The starting design was a nanobody modelled against cellulose synthase subunit D from Asaia, with all three CDRs resting on a patch of helices, strands and loops. None of these binders was made or assayed, so the structures and binding outcomes are all computed.

Target sequence: MISPDFSLFIHSLATELELQAGAEESDALLYSVGRRMADRLPLPACETTAAFELECNANLALIGWGQFSLGFDAQKNALHLSLHDFPRTGALGKPAGTWLAGFYNGLITGWFSQMGETVKLRRVATSESLTITFLVDAGS

Starting nanobody: QLQLVESGGGLVQAGGSMRLSCAASRNSFLYIMGWHRQAPGKQRELVAKILDETTDYADSVKGRFTISRDNTKNTVYLQMNSLKVEDTAVYYCAAWISNPETTYWGQGTQVTVSS

Predicted structure:
């Protein structure tokens, strides 16, 4: 069975979105898309970070959109999360797959809010071009 | 907002044991939870912290204090054994993520260790 290949369309859409609206507005739009998709991919109740990570990854695997890792850095008292193996859509234009950071911000923020937590995901620089990393800050 | 309420403090003889509890007002499993203490005239210091199964302790309490968490009750505990007079302080429950400006504090509970 062969699904339609949306790659060229998605790449072209991402390129036009950034050219016409700029990076900041594109990120905000993708955030909204992420929030909307979280509503359609609800999580069961979670009582641990391991359960939250597992259920988020089950939803990501269902749609084939990468992997989600939570990490706790005890030395810095920092909770961070990383996305990897995300779609390479947009790779031919720029930036390779990382244009999806706003989308993942919205998606995972939506999943946090389903757990009763309002958070802010602050993107942090990484030397890895195939990883999107956020620091998890308390919201509100 | 997240509210934290400590309980279990009081007077205990040196060598004794005491268990502190901290109830959170809502689900807090994604927060780092911990205990700080402040003795008279001293700065507030971290005693123990926990996120999920990962714990960390101040050197002065290692082997004597144990932090644990029951996420079904939104409660964190500090079991204090082999208490010393130097452990006398107000003990504060705290909850935080990475951002220190959003640390939530309880009102504190007095622990007094008599010789």
């Amino acid at each position: 069975m062969i699904s339609p290949d949306f790659s060229l369309f998605i790449h072209s859409l991402a390129t036009e979105l950034e050219l016409q609206a700029g990076a900041e507005e594109s990120d905000a739009l993708l955030y909204s898309v992420g929030r909307r998709m979280a509503d359609r991919l609800p999580l069961p109740a979670c009582e641990t970070t391991a359960a939250f990570e597992l259920e988020c990854n089950a939803n990501l695997a269902l749609i084939g959109w990468g992997q989600f890792s939570l990490g706790f850095d005890a030395q810095k008292n920092a909770l961070h999360l990383s996305l990897h193996d995300f779609p390479r859509t947009g790779a031919l234009g720029k930036p390779a797959g990382t244009w999806l950071a706003g989308f993942y911000n919205g998606l995972i923020t939506g999943w946090f809010s389903q757990m009763g937590e309002t958070v802010k995901l602050r993107r942090v620089a990484t030397s890895e071009s195939l990883t999107i990393t956020f620091l998890v800050d308390a919201g509100s | 907002q997240l509210q934290l309420v400590e309980s279990g403090g009081g007077l205990v003889q040196a060598g004794g044991s005491m268990r502190l509890s901290c109830a959170a007002s809502r689900n807090s499993f994604l927060y780092i939870m911990g205990w700080h203490r402040q003795a008279p005239g001293k700065q507030r210091e971290l005693v123990a912290k926990i996120l999920d199964e990962t714990t960390d302790y101040a050197d002065s309490v290692k082997g004597r204090f144990t932090i644990s968490r029951d996420n079904t009750k939104n409660t964190v505990y500090l079991q204090m054994n082999s208490l010393k007079v130097e452990d006398t302080a107000v003990y504060y429950c705290a909850a935080w993520i990475s951002n220190p400006e959003t640390t939530y504090w309880g009102q504190g509970t007095q622990v007094t260790v008599s010789s």

Numbering runs sequentially along each chain, with no antibody scheme. In CDR1, F29 lay against the target's C46 to T49 stretch and M115, while R26 formed a salt bridge with target E117. CDR2 reached target T49, A50, F72, A74 and N77, and CDR3 met the target strands carrying L79 and V136 to A138.

## Trial 1: D52->S

Judged against the starting design, the D52->S variant had a looser predicted hold on the target. The CDR2 aspartate had hydrogen-bonded to target T49 and the backbone of A50, whereas the variant could not be placed reliably. A carboxylate often suits the exposed backbone amides at the start of a helix, and serine may have been too short or too neutral to substitute.

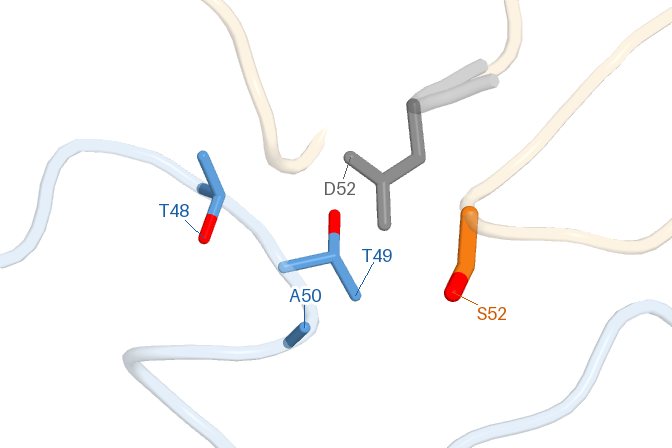
D52->S beside target T48, T49 and A50, with the old side chain gray, the new one orange and target residues blue. Throughout, dashed lines are the polar contacts of just the one model drawn; only those that persist from model to model count as bonds in the text.

## Trial 2: R26->K and F29->R

With R26->K and F29->R, the running best was expected to remain the better binder. R26 had paired with target E117, and F29 had covered target C46 to T49 and M115. No dependable pose emerged afterwards. Lysine kept the positive charge, so replacing the ring with a charged group looked the likelier culprit, though the swaps were not separated.

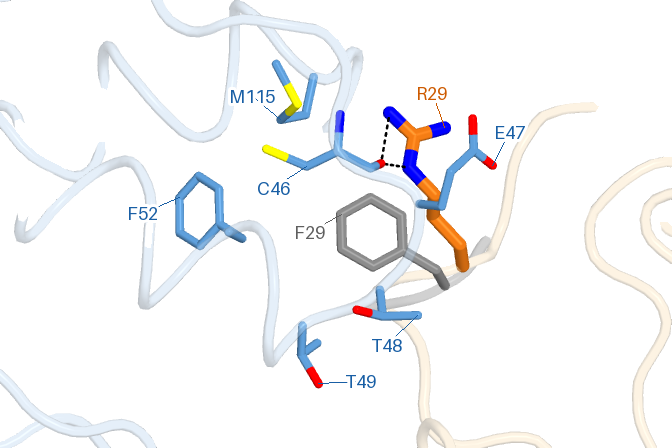
F29->R near target C46 to T49, F52 and M115.

## Trial 3: I97->F

In this binder, I97->F boosted predicted binding and was carried forward. The CDR3 isoleucine had touched target V136 and D137, and phenylalanine extended that contact to A138, probably because a broad ring covered more of the strand. Elsewhere, S28 and F29 picked up target E117 as R26 lost its salt bridge, and N99 gained a backbone hydrogen bond to target A138 as T102 left it.

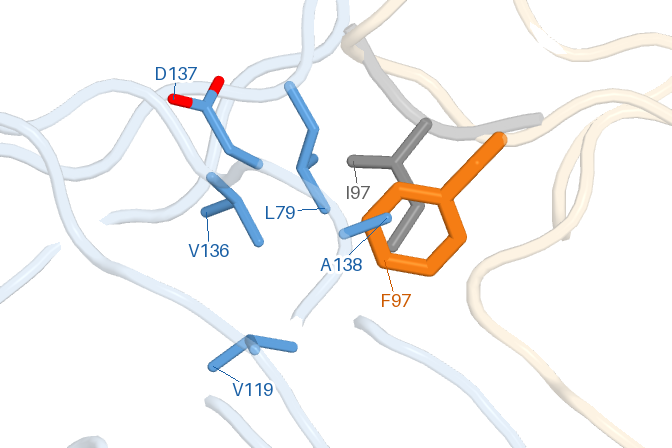
I97->F with target L79, V119 and V136 to A138.

## Trial 4: S28->R and K49->Y

Against the running best, the variant with S28->R and K49->Y had a far looser modelled grip. S28 had hydrogen-bonded to target E117, and CDR2's K49 to target N77 and the backbone of A74. The bulkier replacements may have disrupted those bonds, but their placement was too uncertain to tell.

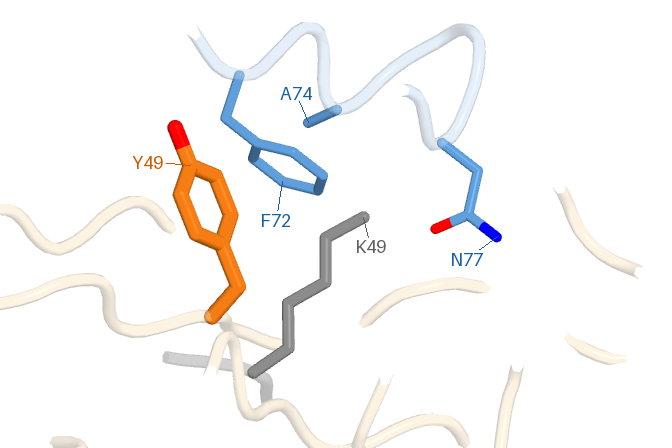
K49->Y beside target F72, A74 and N77.

## Trial 5: F29->H and S98->R

Making F29->H and S98->R left the running best as much the better predicted binder. F29 had nestled against target F52, F112 and M115, and CDR3's S98 had rested on target N77. The variant gave no trustworthy pose. Histidine was plausibly too polar for that hydrophobic cluster, or arginine too large beside the strands.

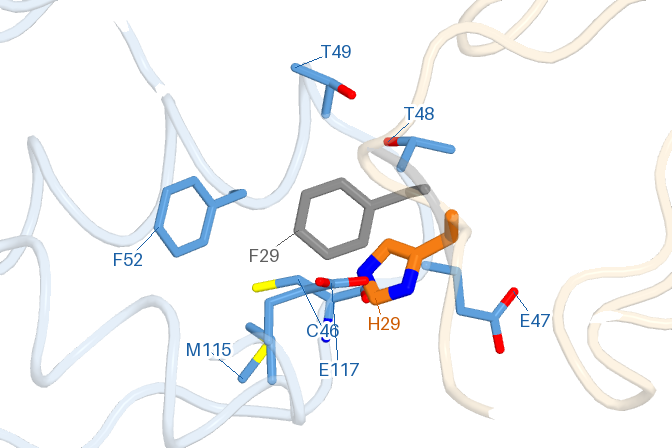
F29->H among target C46 to T49, F52, M115 and E117.

## Trial 6: D52->V and S98->L

Together, D52->V and S98->L reduced computed binding. Valine touched target T49 and F72, but the aspartate's hydrogen bonds to T49 and A50 were gone. Leucine met target N77 as serine had. Losing the polar bonds seemed the likeliest cost, although F29 also slipped off target E117. The return of R26's salt bridge did not rescue the variant.

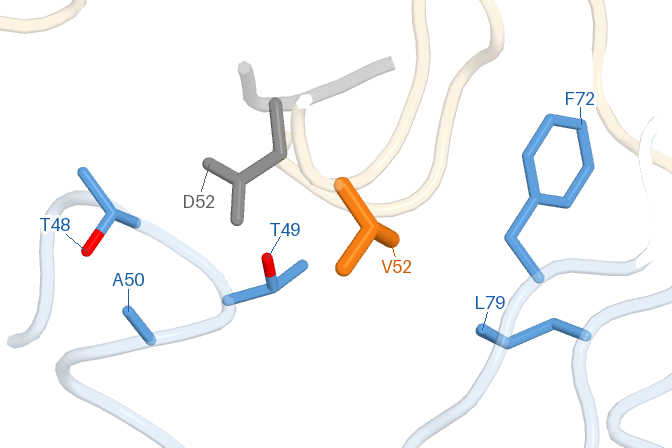
D52->V with target T48 to A50, F72 and L79.

## Trial 7: F29->D and D52->E

With F29->D and D52->E, the predicted hold was far weaker than the running best's. The new contacts could not be established. Aspartate put a charge where F29 had met hydrophobic side chains and the target's acidic E47 and E117, a poor chemical match. Glutamate kept the charge of D52 but may have overshot its bonds to target T49 and A50.

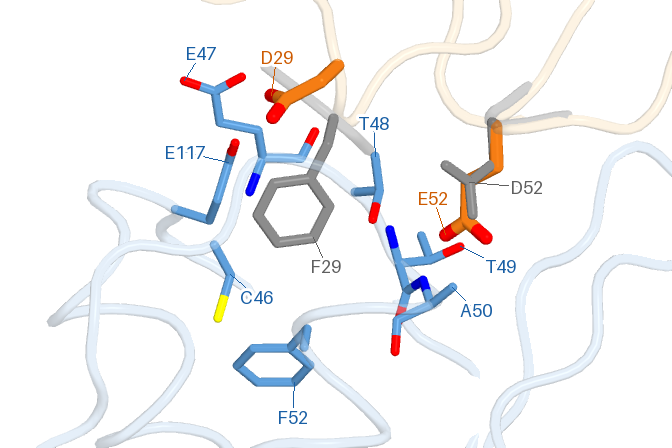
F29->D and D52->E laid onto the earlier design's pose, near target C46 to A50, F52 and E117.

## Trial 8: I32->Q

After I32->Q, the running best was still expected to bind better. This CDR1 isoleucine had leaned on target F72 and N77, and the glutamine variant found no convincing pose. A flexible polar amide was presumably a poorer partner for the target's ring than a branched hydrocarbon.

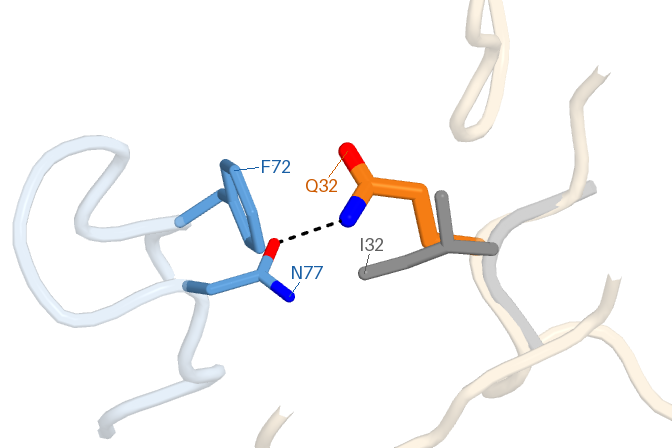
I32->Q next to target F72 and N77.

## Trial 9: Y31->L and L51->F

The swaps Y31->L and L51->F strengthened predicted binding, and both joined the running best. Binder position 31 had no consistent target contact just before or after the swap. In CDR2, L51 had reached only target F72, while phenylalanine spanned T49, F72 and L79. That wider packing offered the simplest explanation, although an indirect effect of L31 remained possible. P100 lost its contact with target A138.

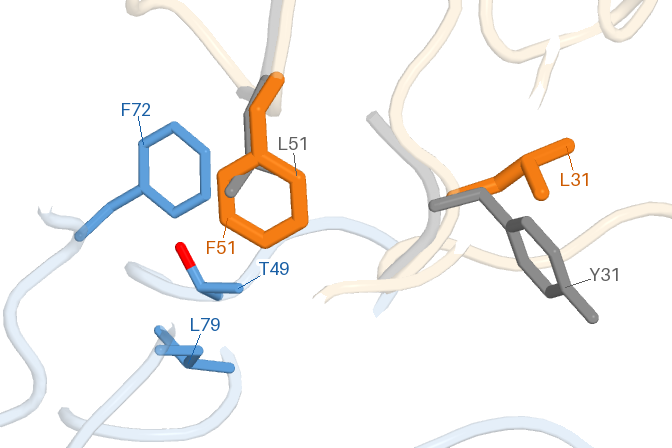
L51->F and Y31->L, with target T49, F72 and L79.

## Trial 10: W96->S and P100->G

Judged against the running best, the variant with W96->S and P100->G had a firmer computed hold, and both swaps were kept. W96 had packed against target N77, which serine only grazed. P100 had brushed the same residue, and glycine made no lasting contact.

The gains appeared in between: S98 hydrogen-bonded to the backbone of target L79, while N99 made a backbone bond with target N77 and touched A78. Removing a bulky ring, a rigid proline or both may have let CDR3 settle along the strand.

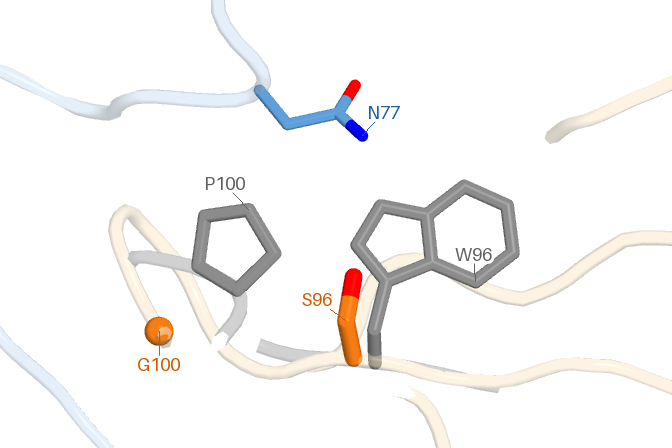
W96->S and P100->G around target N77.

## Trial 11: S98->Y

With S98->Y, the running best was predicted to be the better binder by a wide margin. Serine had hydrogen-bonded to the backbone of target L79, V136 and A138. Tyrosine instead pressed against target F72, L79 and A138, and N99 lost target N77 and A78. The ring apparently wedged the loop away from the strands, a cost its packing could not repay.

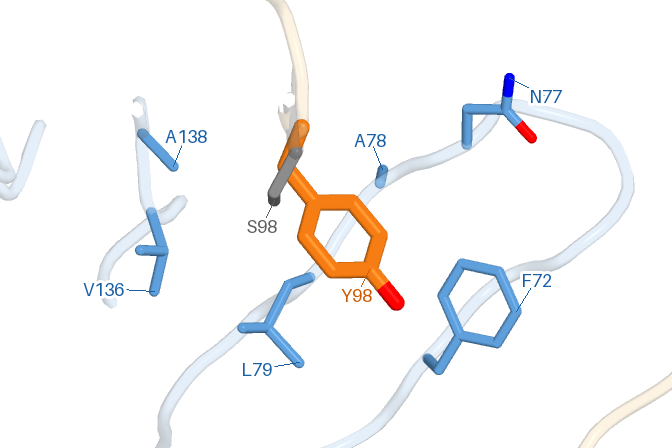
S98->Y among target F72, N77 to L79, V136 and A138.

## Trial 12: F51->L and S98->G

In this binder, F51->L with S98->G lowered modelled binding. Leucine kept target F72 but gave up T49 and L79, and glycine only skimmed target L79 and V136 where serine had bonded. I32 and N99 also lost contacts with target N77. Either swap could have been responsible, since one removed packing surface and the other a hydroxyl.

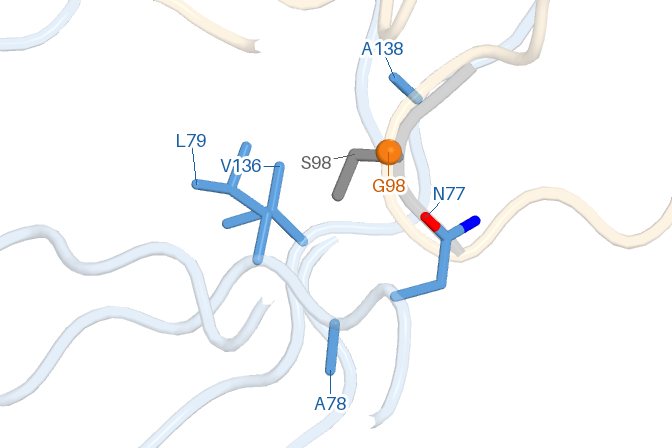
S98->G with target N77 to L79, V136 and A138.

## Trial 13: K49->S and F97->V

The variant with K49->S and F97->V had a much looser predicted hold than the running best. Serine made none of the lysine's bonds to target A74 and N77, and valine retained target A138 but lost G139. Contacts from L30, D52 and N99 also fell away. Both replacements may have lacked the reach, but their shares of the loss were unresolved.

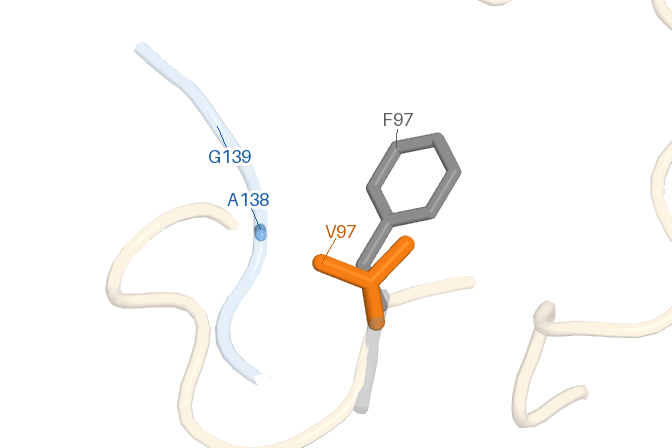
F97->V beside target A138 and G139.

## Trial 14: F29->E and F51->L

Introducing F29->E and F51->L left the running best far ahead in expected binding. F29 had sat against target F52, F112 and M115, and F51 across target T49, F72 and L79. The variant had no reliable placement. A charge in the hydrophobic cluster, close to target E117, probably compounded the effect of a smaller side chain in CDR2.

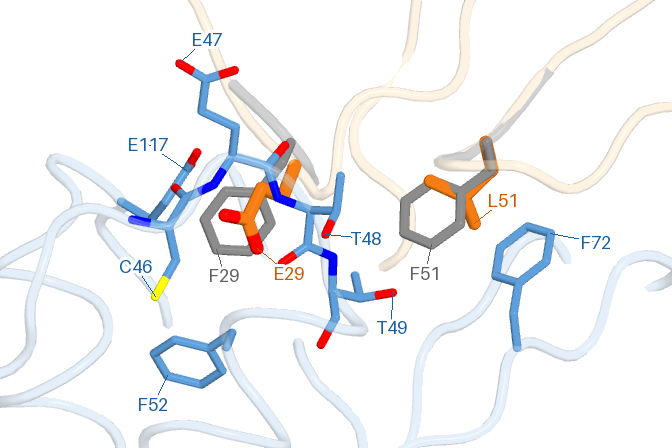
F29->E and F51->L laid onto the earlier design's pose, with target C46 to T49, F52, F72 and E117.

## Trial 15: D52->L

On its own, D52->L sharply reduced predicted binding. Leucine touched target T49 and L79 but could not reproduce the aspartate's hydrogen bonds to T49, and neighbouring F51 lost that threonine too. As in the earlier swaps here, the site seemed to prefer a short carboxylate.

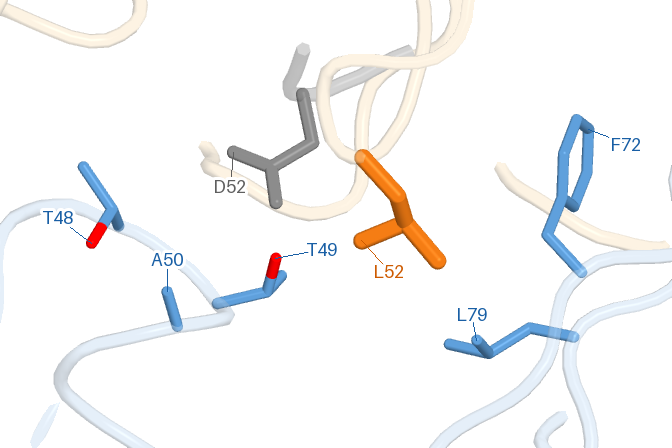
D52->L near target T48 to A50, F72 and L79.

## Trial 16: F51->V

Compared with the running best, the F51->V variant's modelled hold was far looser. Valine contacted only target F72, where the ring had also covered T49 and L79. This lone swap showed that the position mattered in the predictions, most likely because spanning that patch took a large side chain.

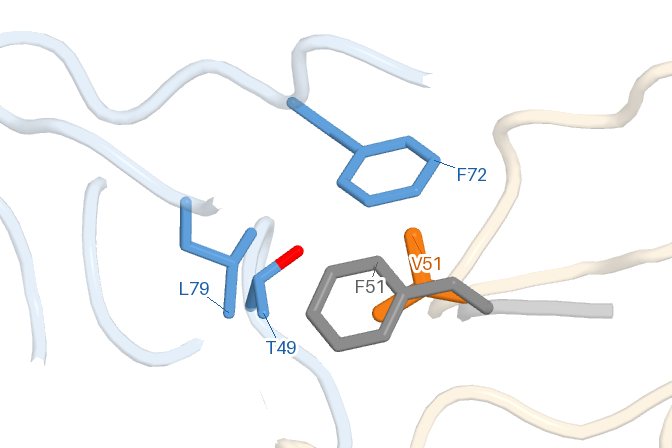
F51->V with target T49, F72 and L79.

## The overall best and what the predictions favored

The best design came from trial 10 and carried Y31->L, L51->F, W96->S, I97->F and P100->G. Its predicted binding was far better than the starting design's, with moderate confidence in the modelled interface.

Final nanobody: QLQLVESGGGLVQAGGSMRLSCAASRNSFLLIMGWHRQAPGKQRELVAKIFDETTDYADSVKGRFTISRDNTKNTVYLQMNSLKVEDTAVYYCAASFSNGETTYWGQGTQVTVSS

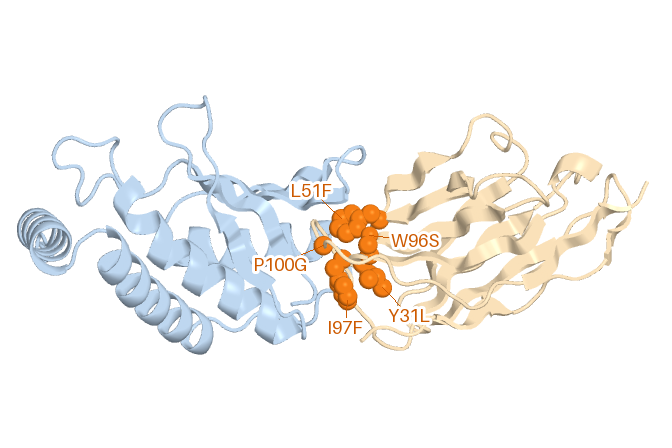
The final complex, with the target pale blue, the binder pale orange and side chains that differ from the start as orange spheres.

The predictions favored phenylalanine at binder position 51, across target T49, F72 and L79, and at 97, by target A138. They also favored keeping hydrophobic I32 against target F72 and F29 against target F52, F112 and M115, though F29 was only ever changed alongside another residue.

Around that packing, the preferred polar side chains were D52 at target T49, the small hydroxyl of S98 against the backbone of target L79 and V136, and, on paired evidence only, the long K49 reaching target A74 and N77. Small residues at binder positions 96 and 100 were favored as a pair. The predictions argued against polar or charged replacements at 29, glutamine at 32, smaller side chains at 51, giving up the aspartate at 52, and bulk at 98.